Biochemist: The target is a HAD-IA family hydrolase from Sphaerotilus sp.: MNTVPAIRAVLFDCDGTLVDSEPIWLATMCDAIAALPDGPAITLQFSDIEGQSMARSLAIVEERRGRPLPVDFEAQVRAEMARRFETDLREIPGATTLLEVLDGLRVPFCVASNGPREKIALVLRLTGLDRFVPPARIFSAADLGRYKPDPALFLHAAEALGVEPAACAVVEDSRAGIEAGLNAGMRVYAYLPHTPLRPDDAARGVQRLVHLAALGDQPWG

The starting nanobody, numbered sequentially along its chain, is: QVQLVESGGGLVQPGGSLRLSCAASGSFDDIKNMGWYRQAPGEQRESVASMTSGGRINYADSVKGRFTISRDNAKNTVALQMNSLKPEDTAVYYCHAVVEEFFSNFQYWGQGTQVTVSS

The predicted pose of the binder on its target:
């Protein structure tokens, strides 16, 4: 007889799971390209820069336009991104609802992200989610020096919460994060509102969330 | 884009030493973390050692006291001095680098270098 312990802690990723930051980055970059004198002639799809570093994205744009970007282009994009974050950054739909449910149930939860601690804290503050996640409940791979898909970040977070891995749920939206959660021996909920769950992930017991609040319907213990 | 080139692997007897080296090149601003992972056949890739640009070092428990990581930020190189090698250290060793961005970070891997410890 297999016994599966009730979920006793939830470990959340940040960007793409609780905080909806990617659309701002993409829109800012696209707007900045469009504002170039040759901007209307530059064809760029979201897929061309999605998942790329800033340096790689700029190189792609330079290649497509056939000449270097203005020397201040990157600085202008970063400054505009910062401005838009102050006004436009939003939680992923259902994040507040889910965290309120968990808080009311006294189920401990935390944020565990590959991002630097300062930026995790910032995006939580800008969305107001920091009211649920005190500094002690923020775990950064940058602090640990071990990054997803290495399970160490989630294992560290579970230890800090005092909950064994088998009783932890991971909520993630990324390939690396899903893998890290599985490697940690945890139950993984993949937040995938628009894409199907990969068969490989389903075979490994990953469950798809189309909406974050649905996790609140679990039997909690 | 970051490219990582490892060197220094090979065959060594138990108790011996090897020094791995890795150089980063390509288009990047700042490499926040550099280090080494390893993977034995049929096993998950595991962290061995890492070092931030600020000098903070992490080691796997299995290698503490035997391995020493060092980093040259100006040259974007990282090295792993491996002493008192054991058969259990046999694996492909991968250089790993992290470039930090505001919304995400990007991880880069070398091709790997074989380390074999056997008599």
């Amino acid at each position: 007889m297999n016994t599966v312990p009730a979920i006793r802690a939830v470990l959340f990723d940040c960007d793409g799971t609780l905080v909806d930051s990617e659309p701002i980055w993409l829109a800012t970059m696209c707007d900045a390209i469009a504002a170039l004198p040759d901007g209307p002639a530059i064809t760029l799809q979201f897929s061309d820069i999605e998942g790329q570093s800033m340096a790689r994205s700029l190189a792609i744009v330079e290649e497509r336009r056939g000449r270097p970007l203005p020397v201040d282009f990157e600085a202008q994009v970063r400054a505009e991104m910062a401005r838009r974050f102050e006004t436009d950054l939003r939680e992923i739909p259902g994040a507040t609802t889910l965290l309120e449910v968990l808080d009311g149930l006294r189920v401990p939860f935390c944020v565990a992200s590959n991002g630097p601690r300062e930026k995790i804290a910032l995006v939580l503050r800008l969305t107001g989610l920091d009211r649920f996640v005190p500094p002690a409940r923020i775990f950064s791979a940058a602090d640990l020096g071990r990054y997803k898909p290495d399970p160490a970040l989630f294992l560290h977070a579970a230890e800090a919460l005092g909950v064994e891995p088998a009783a932890c749920a991971v909520v993630e939206d990324s390939r690396a994060g899903i893998e890290a959660g599985l490697n940690a021996g945890m139950r993984v909920y993949a937040y995938l509102p628009h894409t199907p769950l990969r068969p490989d992930d389903a075979a490994r017991g990953v469950q798809r969330l189309v909406h974050l609040a649905a996790l609140g319907d679990q039997p909690w213990g | 884009q970051v490219q990582l080139v490892e060197s220094g692997g090979g065959l060594v007897q138990p108790g011996g030493s090897l020094r791995l080296s890795c150089a980063a090149s390509g288009s990047f601003d700042d490499i926040k973390n550099m280090g080494w992972y390893r993977q034995a056949p049929g096993e998950q890739r595991e962290s061995v050692a890492s070092m931030t640009s600020g000098g903070r070092i992490n080691y796997a428990d299995s290698v503490k006291g035997r391995f020493t990581i060092s980093r040259d930020n100006a040259k974007n190189t990282v090295a792993l001095q491996m002493n008192s090698l054991k058969p259990e250290d046999t694996a492909v060793y991968y250089c790993h680098a992290v470039v930090e961005e505001f919304f995400s970070n990007f991880q880069y891997w070398g091709q790997g270098t074989q380390v074999t410890v056997s008599s």

Structural biologist: Every structure and binding effect we discuss is predicted rather than measured.

Biochemist: What happens when the binder's Lys32 goes to Arg? That CDR1 lysine has no steady target contact.

Structural biologist: Computed binding goes up. Arg32 rests against target Pro116 and forms a salt bridge with Glu118, probably helped by its broader charged group. This variant becomes the template, the design that further changes build on.

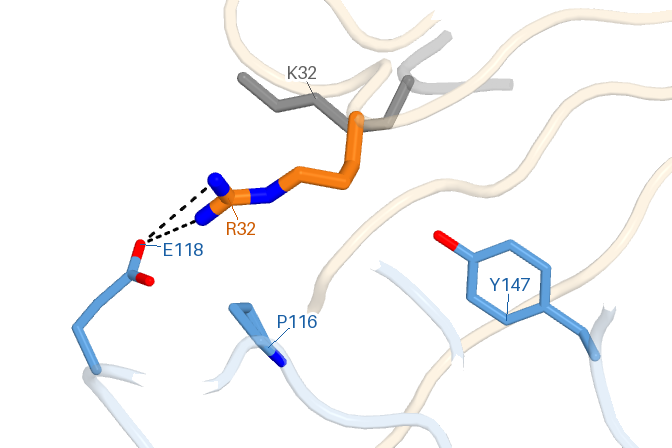
Lys32 to Arg near target Pro116, Glu118 and Tyr147, with the old side chain gray, the new one orange and target residues blue. Dashes in these pictures mark polar contacts in a single prediction; the text goes by what most predictions agree on, which may be fewer bonds.

Biochemist: What about Asn33 to Val with Phe102 to Asn? Asn33 touches target Tyr147, while Phe102, in CDR3, meets target Met81, Phe85 and Lys119.

Structural biologist: Computed binding drops sharply, and no reliable pose emerges. Losing an aromatic ring beside hydrophobic residues could be costly, but the two changes cannot be separated.

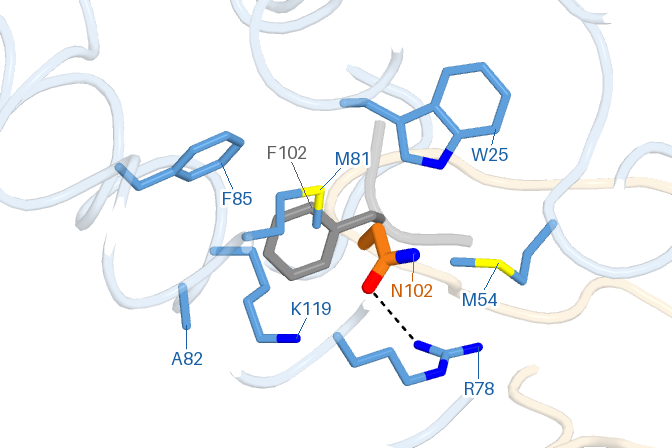
Phe102 to Asn, with target Met81, Phe85 and Lys119.

Biochemist: And Phe103 to Ile? The ring lies against target Ser21 and Phe85.

Structural biologist: Computed binding stays about level. Ile103 touches target Trp25 and Phe85, so a smaller hydrophobic group seems adequate in this setting. The template keeps Phe103.

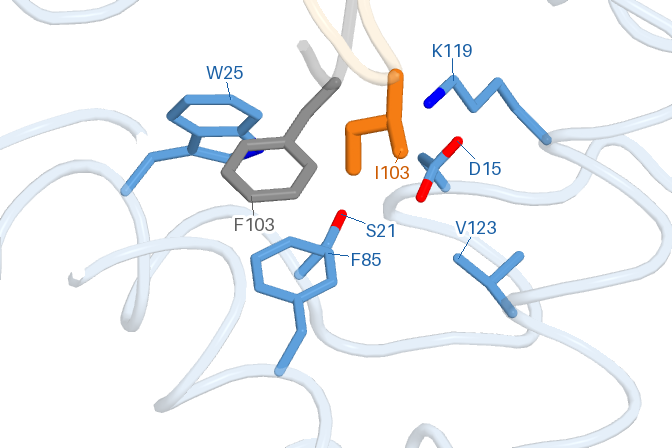
Phe103 to Ile, overlaid on the new pose, with target Ser21, Trp25 and Phe85.

Biochemist: Take Ser104 to Arg with Asn105 to Asp. Ser104 has no regular partner; Asn105 touches target Asn114 and hydrogen-bonds to the Gly115 backbone.

Structural biologist: Computed binding rises greatly, and both changes enter the template. Arg104 forms a salt bridge with target Glu22, leans on Trp25 and bonds to the Gln52 backbone, while Asp105 hydrogen-bonds to target Asn114. Binder Tyr37 gains target Pro149 and Asp150, although Arg32 loses its earlier partners. Arginine's new contacts plausibly contribute, but the gain belongs to the pair.

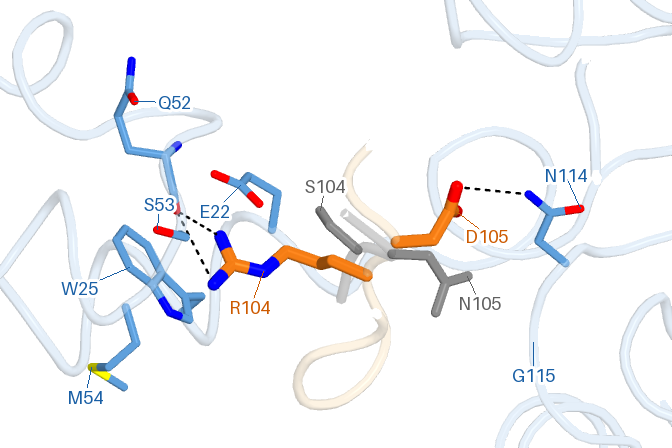
Ser104 to Arg and Asn105 to Asp, with target Glu22, Trp25, Gln52 and Asn114.

Biochemist: How does Phe103 to Ile fare on this template, where the ring touches target Phe85, Lys119 and Val123?

Structural biologist: This time computed binding goes far down. Ile103 sits against target Asp15, Lys119, Ile120 and Val123, but loses Phe85. Perhaps the altered loop leaves a shorter side chain unable to reach that ring, so the earlier tolerance does not carry over.

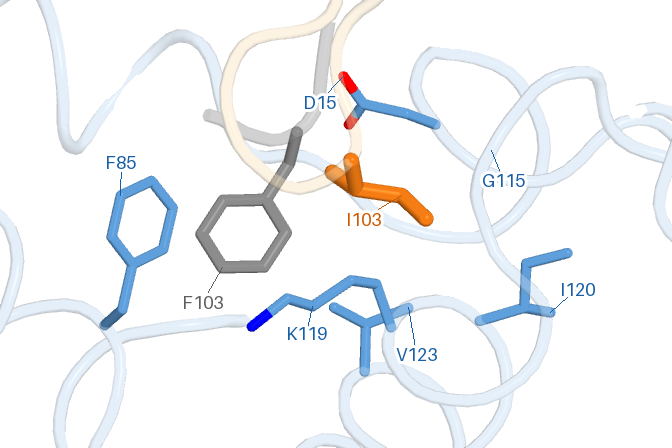
Phe103 to Ile, with target Asp15, Phe85, Lys119, Ile120 and Val123.

Biochemist: Consider Ser50 to Asp, Asn58 to Thr and Phe103 to Ala. In CDR2, Ser50 grazes target Gly145, and Asn58 bonds to that backbone and touches Arg146. Phe103 contacts the same residues as before.

Structural biologist: The result is a large fall in computed binding. Asp50 meets target Gly145, Thr58 touches Leu144, and Ala103 retains only Phe85. Binder Tyr37 also loses its contacts. Reduced hydrophobic surface and lost hydrogen bonds may both matter.

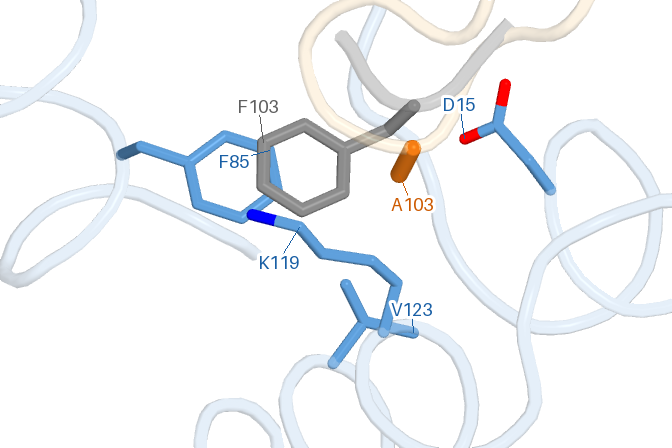
Phe103 to Ala, with target Phe85, Lys119 and Val123.

Biochemist: What of Arg104 to Leu? The arginine engages target Glu22, Trp25 and Gln52.

Structural biologist: Computed binding falls steeply, with no dependable pose. Leucine offers neither a charge nor a side-chain hydrogen bond, which likely explains the loss.

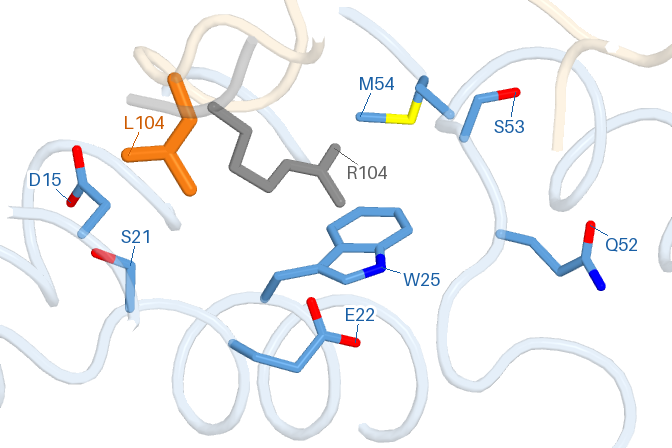
Arg104 to Leu, with target Glu22, Trp25 and Gln52.

Biochemist: Now Glu100 to Ser, Glu101 to Asp and Phe106 to Tyr. Glu100 touches target Pro116 and pairs with Lys119. Glu101 contacts target Ser53 and Met54 and pairs with Arg78. Phe106 lies on target Gln52 and Ser53.

Structural biologist: Computed binding goes up, and all three join the template. Ser100 only brushes target Pro116, but Asp101 and Tyr106 both hydrogen-bond to target Trp25, and binder Asp29 gains bonds to target Ser53 and Met54. This polar network may outweigh the lost salt bridges, though no single change can claim the credit.

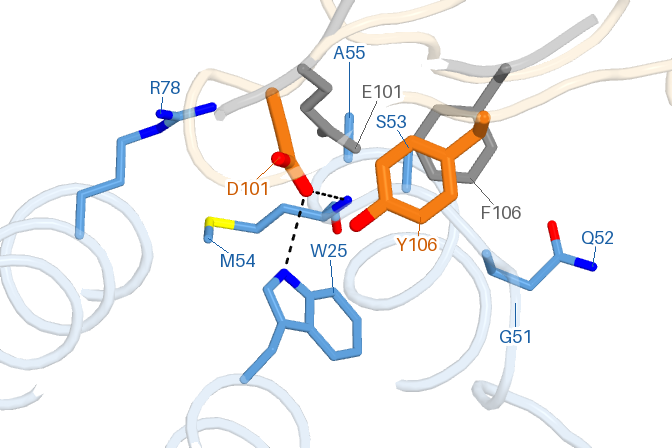
Glu101 to Asp and Phe106 to Tyr, with target Trp25, Gln52, Ser53, Met54 and Arg78.

Biochemist: Suppose Asp101 goes to Tyr. It bonds to target Trp25 and the Met54 backbone, and its own backbone bonds to target Arg78.

Structural biologist: Down goes computed binding, by a wide margin, and the pose becomes uncertain. A bulky neutral ring probably cannot reproduce the carboxylate's closely spaced bonds.

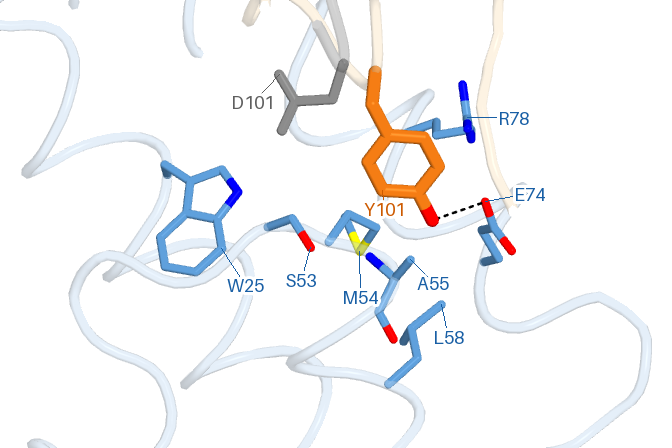
Asp101 to Tyr, with target Trp25, Met54 and Arg78.

Biochemist: And the binder's Arg56 to Asn? It bonds to the backbone of target Asp143 and touches Gly145.

Structural biologist: Computed binding hardly moves. Asn56 only skims target Leu144 and Gly145, suggesting that the arginine's contacts add little. The template stays as it is.

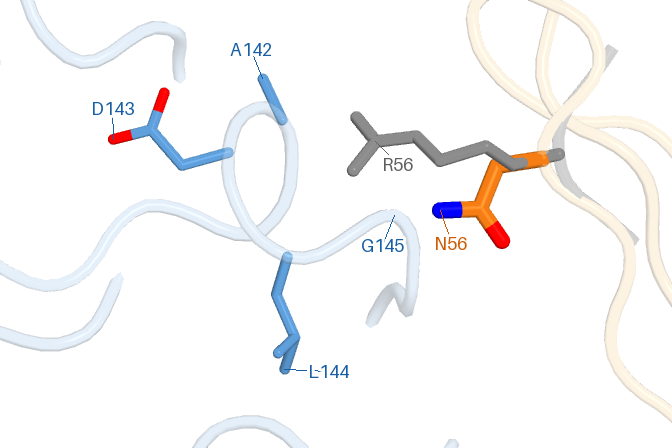
Binder Arg56 to Asn, with target Asp143, Leu144 and Gly145.

Biochemist: What does Arg104 to Trp do, at the position contacting target Glu22, Trp25 and Gln52?

Structural biologist: It sends computed binding down sharply. Trp104 lies against target Ser21, Trp25 and Phe85, but the pose shifts and binder Asp29 loses bonds to target Ser53 and Met54. Aromatic packing apparently cannot replace arginine's polar contacts.

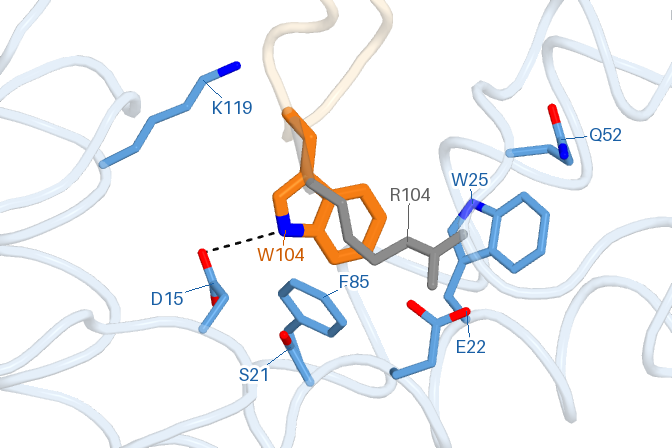
Arg104 to Trp, with target Ser21, Glu22, Trp25 and Phe85.

Biochemist: How about Ser27 to Tyr, Phe102 to Tyr and Asp105 to Glu? Ser27 touches target Ala55, Phe102 meets target Lys119 and Leu122, and Asp105 sits against target Asn114.

Structural biologist: Computed binding is much lower. Both tyrosines make only glancing contact, Glu105 moves to target Gly115 and Pro116, and binder Asp29 loses target Ser53 and Met54. The larger side chains may disturb the fit, though which matters most is unclear.

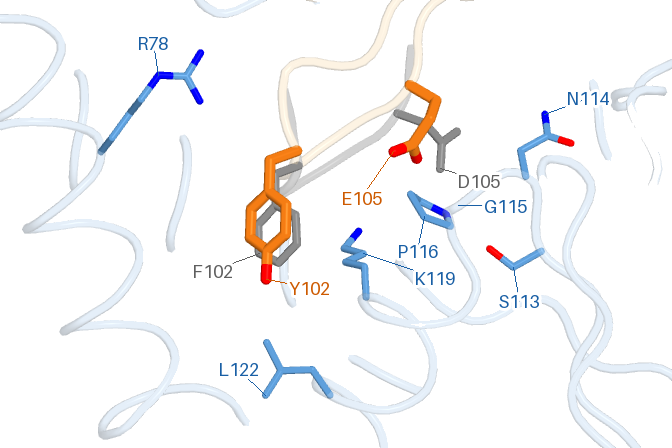
Asp105 to Glu and Phe102 to Tyr, with target Asn114, Pro116, Lys119 and Leu122.

Biochemist: And Arg104 to Met, a flexible chain in place of the one paired with target Glu22?

Structural biologist: Computed binding drops a long way, and no pose is trustworthy. Together with leucine and tryptophan, this suggests that arginine's charged, hydrogen-bonding tip matters more than length or bulk.

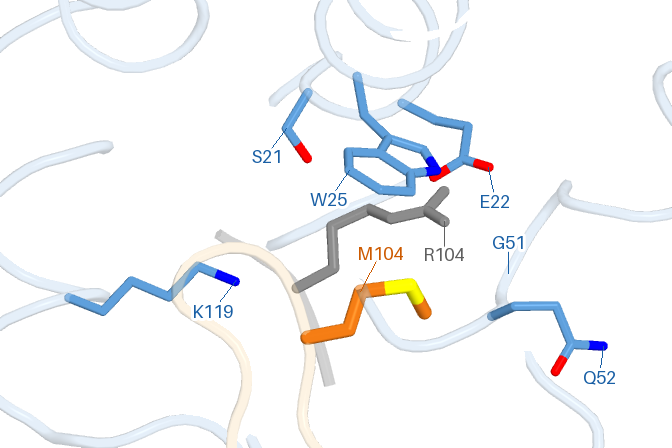
Arg104 to Met, with target Glu22, Trp25 and Gln52.

Biochemist: Take Phe28 to Leu, Asp101 to Ser and Phe103 to Leu. Phe28 touches target Arg56, and Asp101 bonds to target Trp25, Met54 and Arg78. Phe103 now nestles among target Met54, Arg78, Met81, Ala82 and Phe85.

Structural biologist: There is a heavy loss of computed binding. Leu28 has no lasting contact, Ser101 just grazes target Gln52, and Leu103 moves to target Ser21, Glu22 and Trp25. The smaller residues seem to give up both the polar network and the hydrophobic pocket.

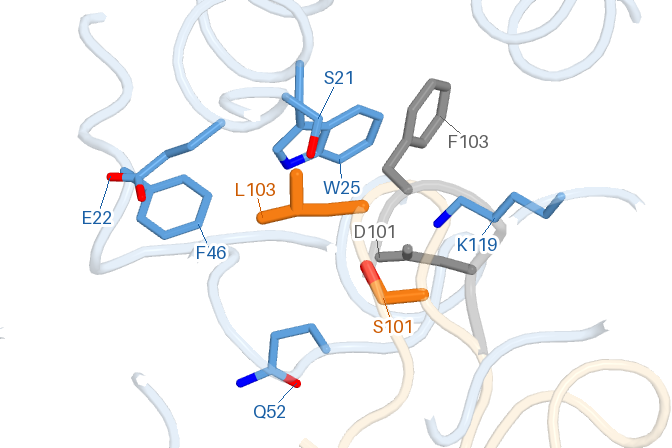
Phe103 to Leu and Asp101 to Ser, overlaid on the new pose, with target Ser21, Glu22, Trp25 and Gln52.

Biochemist: What about Asp29 to Trp? The aspartate bonds to target Ser53 and the Met54 and Ala55 backbone, and pairs with Arg78, but sits near the like-charged Glu74.

Structural biologist: Computed binding plunges, leaving no convincing pose. Any relief from repulsion is probably outweighed by lost bonds and added bulk.

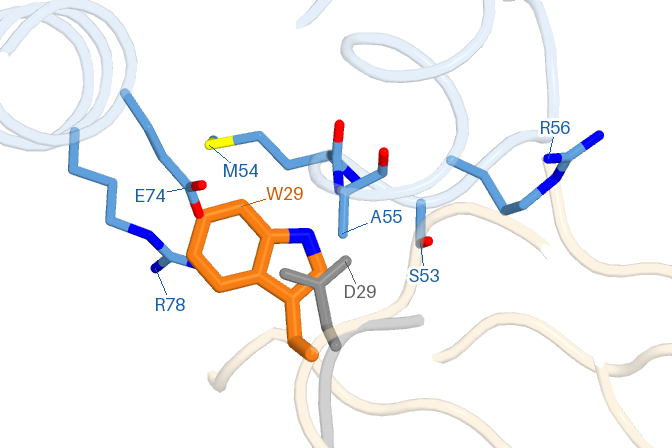
Asp29 to Trp, laid onto the template's pose, with target Ser53, Met54, Ala55, Glu74 and Arg78.

Biochemist: Consider Ser27 to Val, Phe28 to Ser and Asn33 to Arg. These touch target Ala55, Arg56 and Tyr147, respectively.

Structural biologist: Computed binding goes down greatly. With three CDR1 changes and no settled pose, the contacts cannot tell us why.

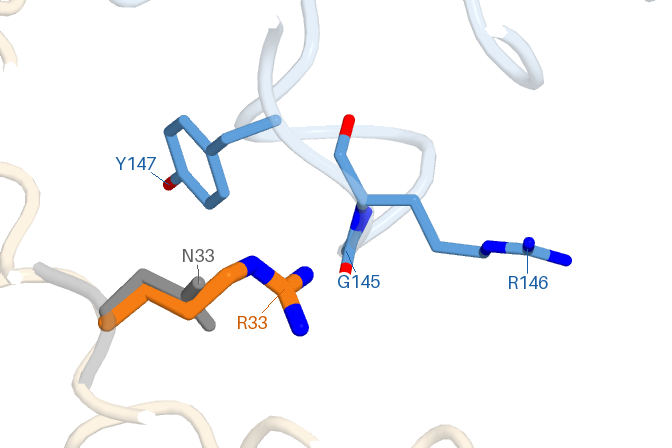
Asn33 to Arg, laid onto the template's pose, with target Gly145, Arg146 and Tyr147.

Biochemist: And Asp101 to Glu, Phe103 to Tyr and Tyr106 to Ser? Asp101 and Tyr106 bond to target Trp25, Tyr106 also covers target Gly51 through Ser53, and Phe103 occupies the pocket by target Met81 and Phe85.

Structural biologist: Computed binding declines steeply. Glu101 touches only target Ser53, Tyr103 meets target Trp25, Met81 and Phe85, and Ser106 has no steady partner. Both bonds to Trp25 vanish, a plausible cause. Earlier templates carry Glu101, so glutamate alone need not be responsible.

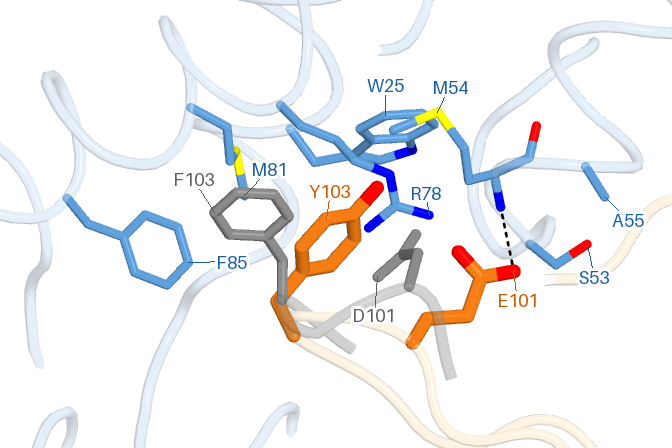
Phe103 to Tyr and Asp101 to Glu, with target Trp25, Ser53, Met81 and Phe85.

Biochemist: What of Asp29 to Glu, Asn58 to Asp and Tyr108 to Phe? Asp29 holds target Ser53 through Ala55 and Arg78, Asn58 contacts target Gly145 and Arg146, and Tyr108 hydrogen-bonds to target Gln52 and Ser53.

Structural biologist: Computed binding goes far down, and the pose shifts. Glu29 keeps only the salt bridge to target Arg78, Asp58 gains one with target Arg146, and Phe108 loses steady contact. Charge pairing apparently fails to compensate for the missing hydrogen bonds.

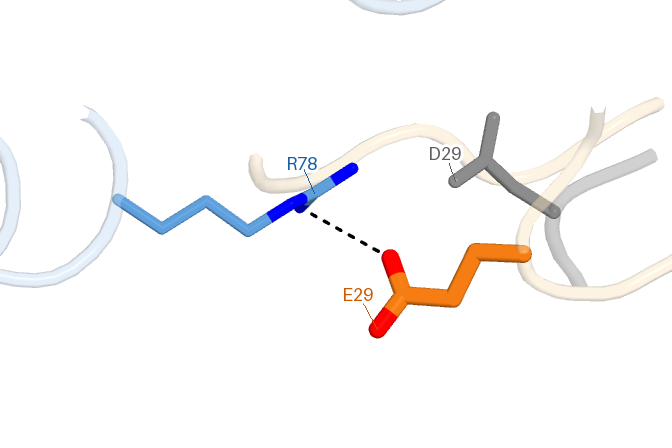
Asp29 to Glu, overlaid on the new pose, with target Arg78.

Biochemist: Which design comes out best overall?

Structural biologist: The template carrying Arg32, Ser100, Asp101, Arg104, Asp105 and Tyr106. Its computed binding is far above the start's, and its interface is confidently predicted. The sequence is: QVQLVESGGGLVQPGGSLRLSCAASGSFDDIRNMGWYRQAPGEQRESVASMTSGGRINYADSVKGRFTISRDNAKNTVALQMNSLKPEDTAVYYCHAVVSDFFRDYQYWGQGTQVTVSS

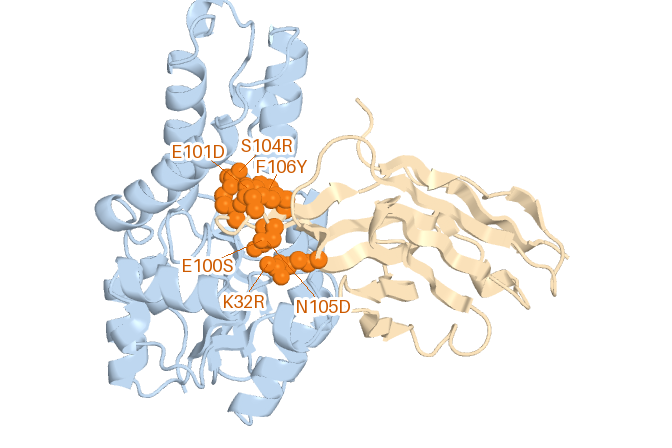
The final complex, with the target pale blue, the binder pale orange and side chains differing from the start as orange spheres.

Biochemist: So what does this target want from a binder?

Structural biologist: The predictions favor an interface led by CDR3, with CDR1 in support. Single changes give the clearest case for Arg104 facing target Glu22 and Trp25, Phe103 against the hydrophobic patch around target Phe85, and compact acids, Asp29 and Asp101, bonding to the backbone around target Met54. Arg32 helps when introduced, though it ends up against target Tyr147.

Grouped changes suggest, less firmly, keeping Phe102 near target Leu122, and Tyr106 and Tyr108 along target Gln52 and Ser53, where their hydroxyls can hydrogen-bond. Binder position 56 appears more forgiving.

The predictions argue against hydrophobic replacements for Arg104, large rings at binder positions 29 and 101, and shrinking Phe103 once Arg104 and Asp105 are in place.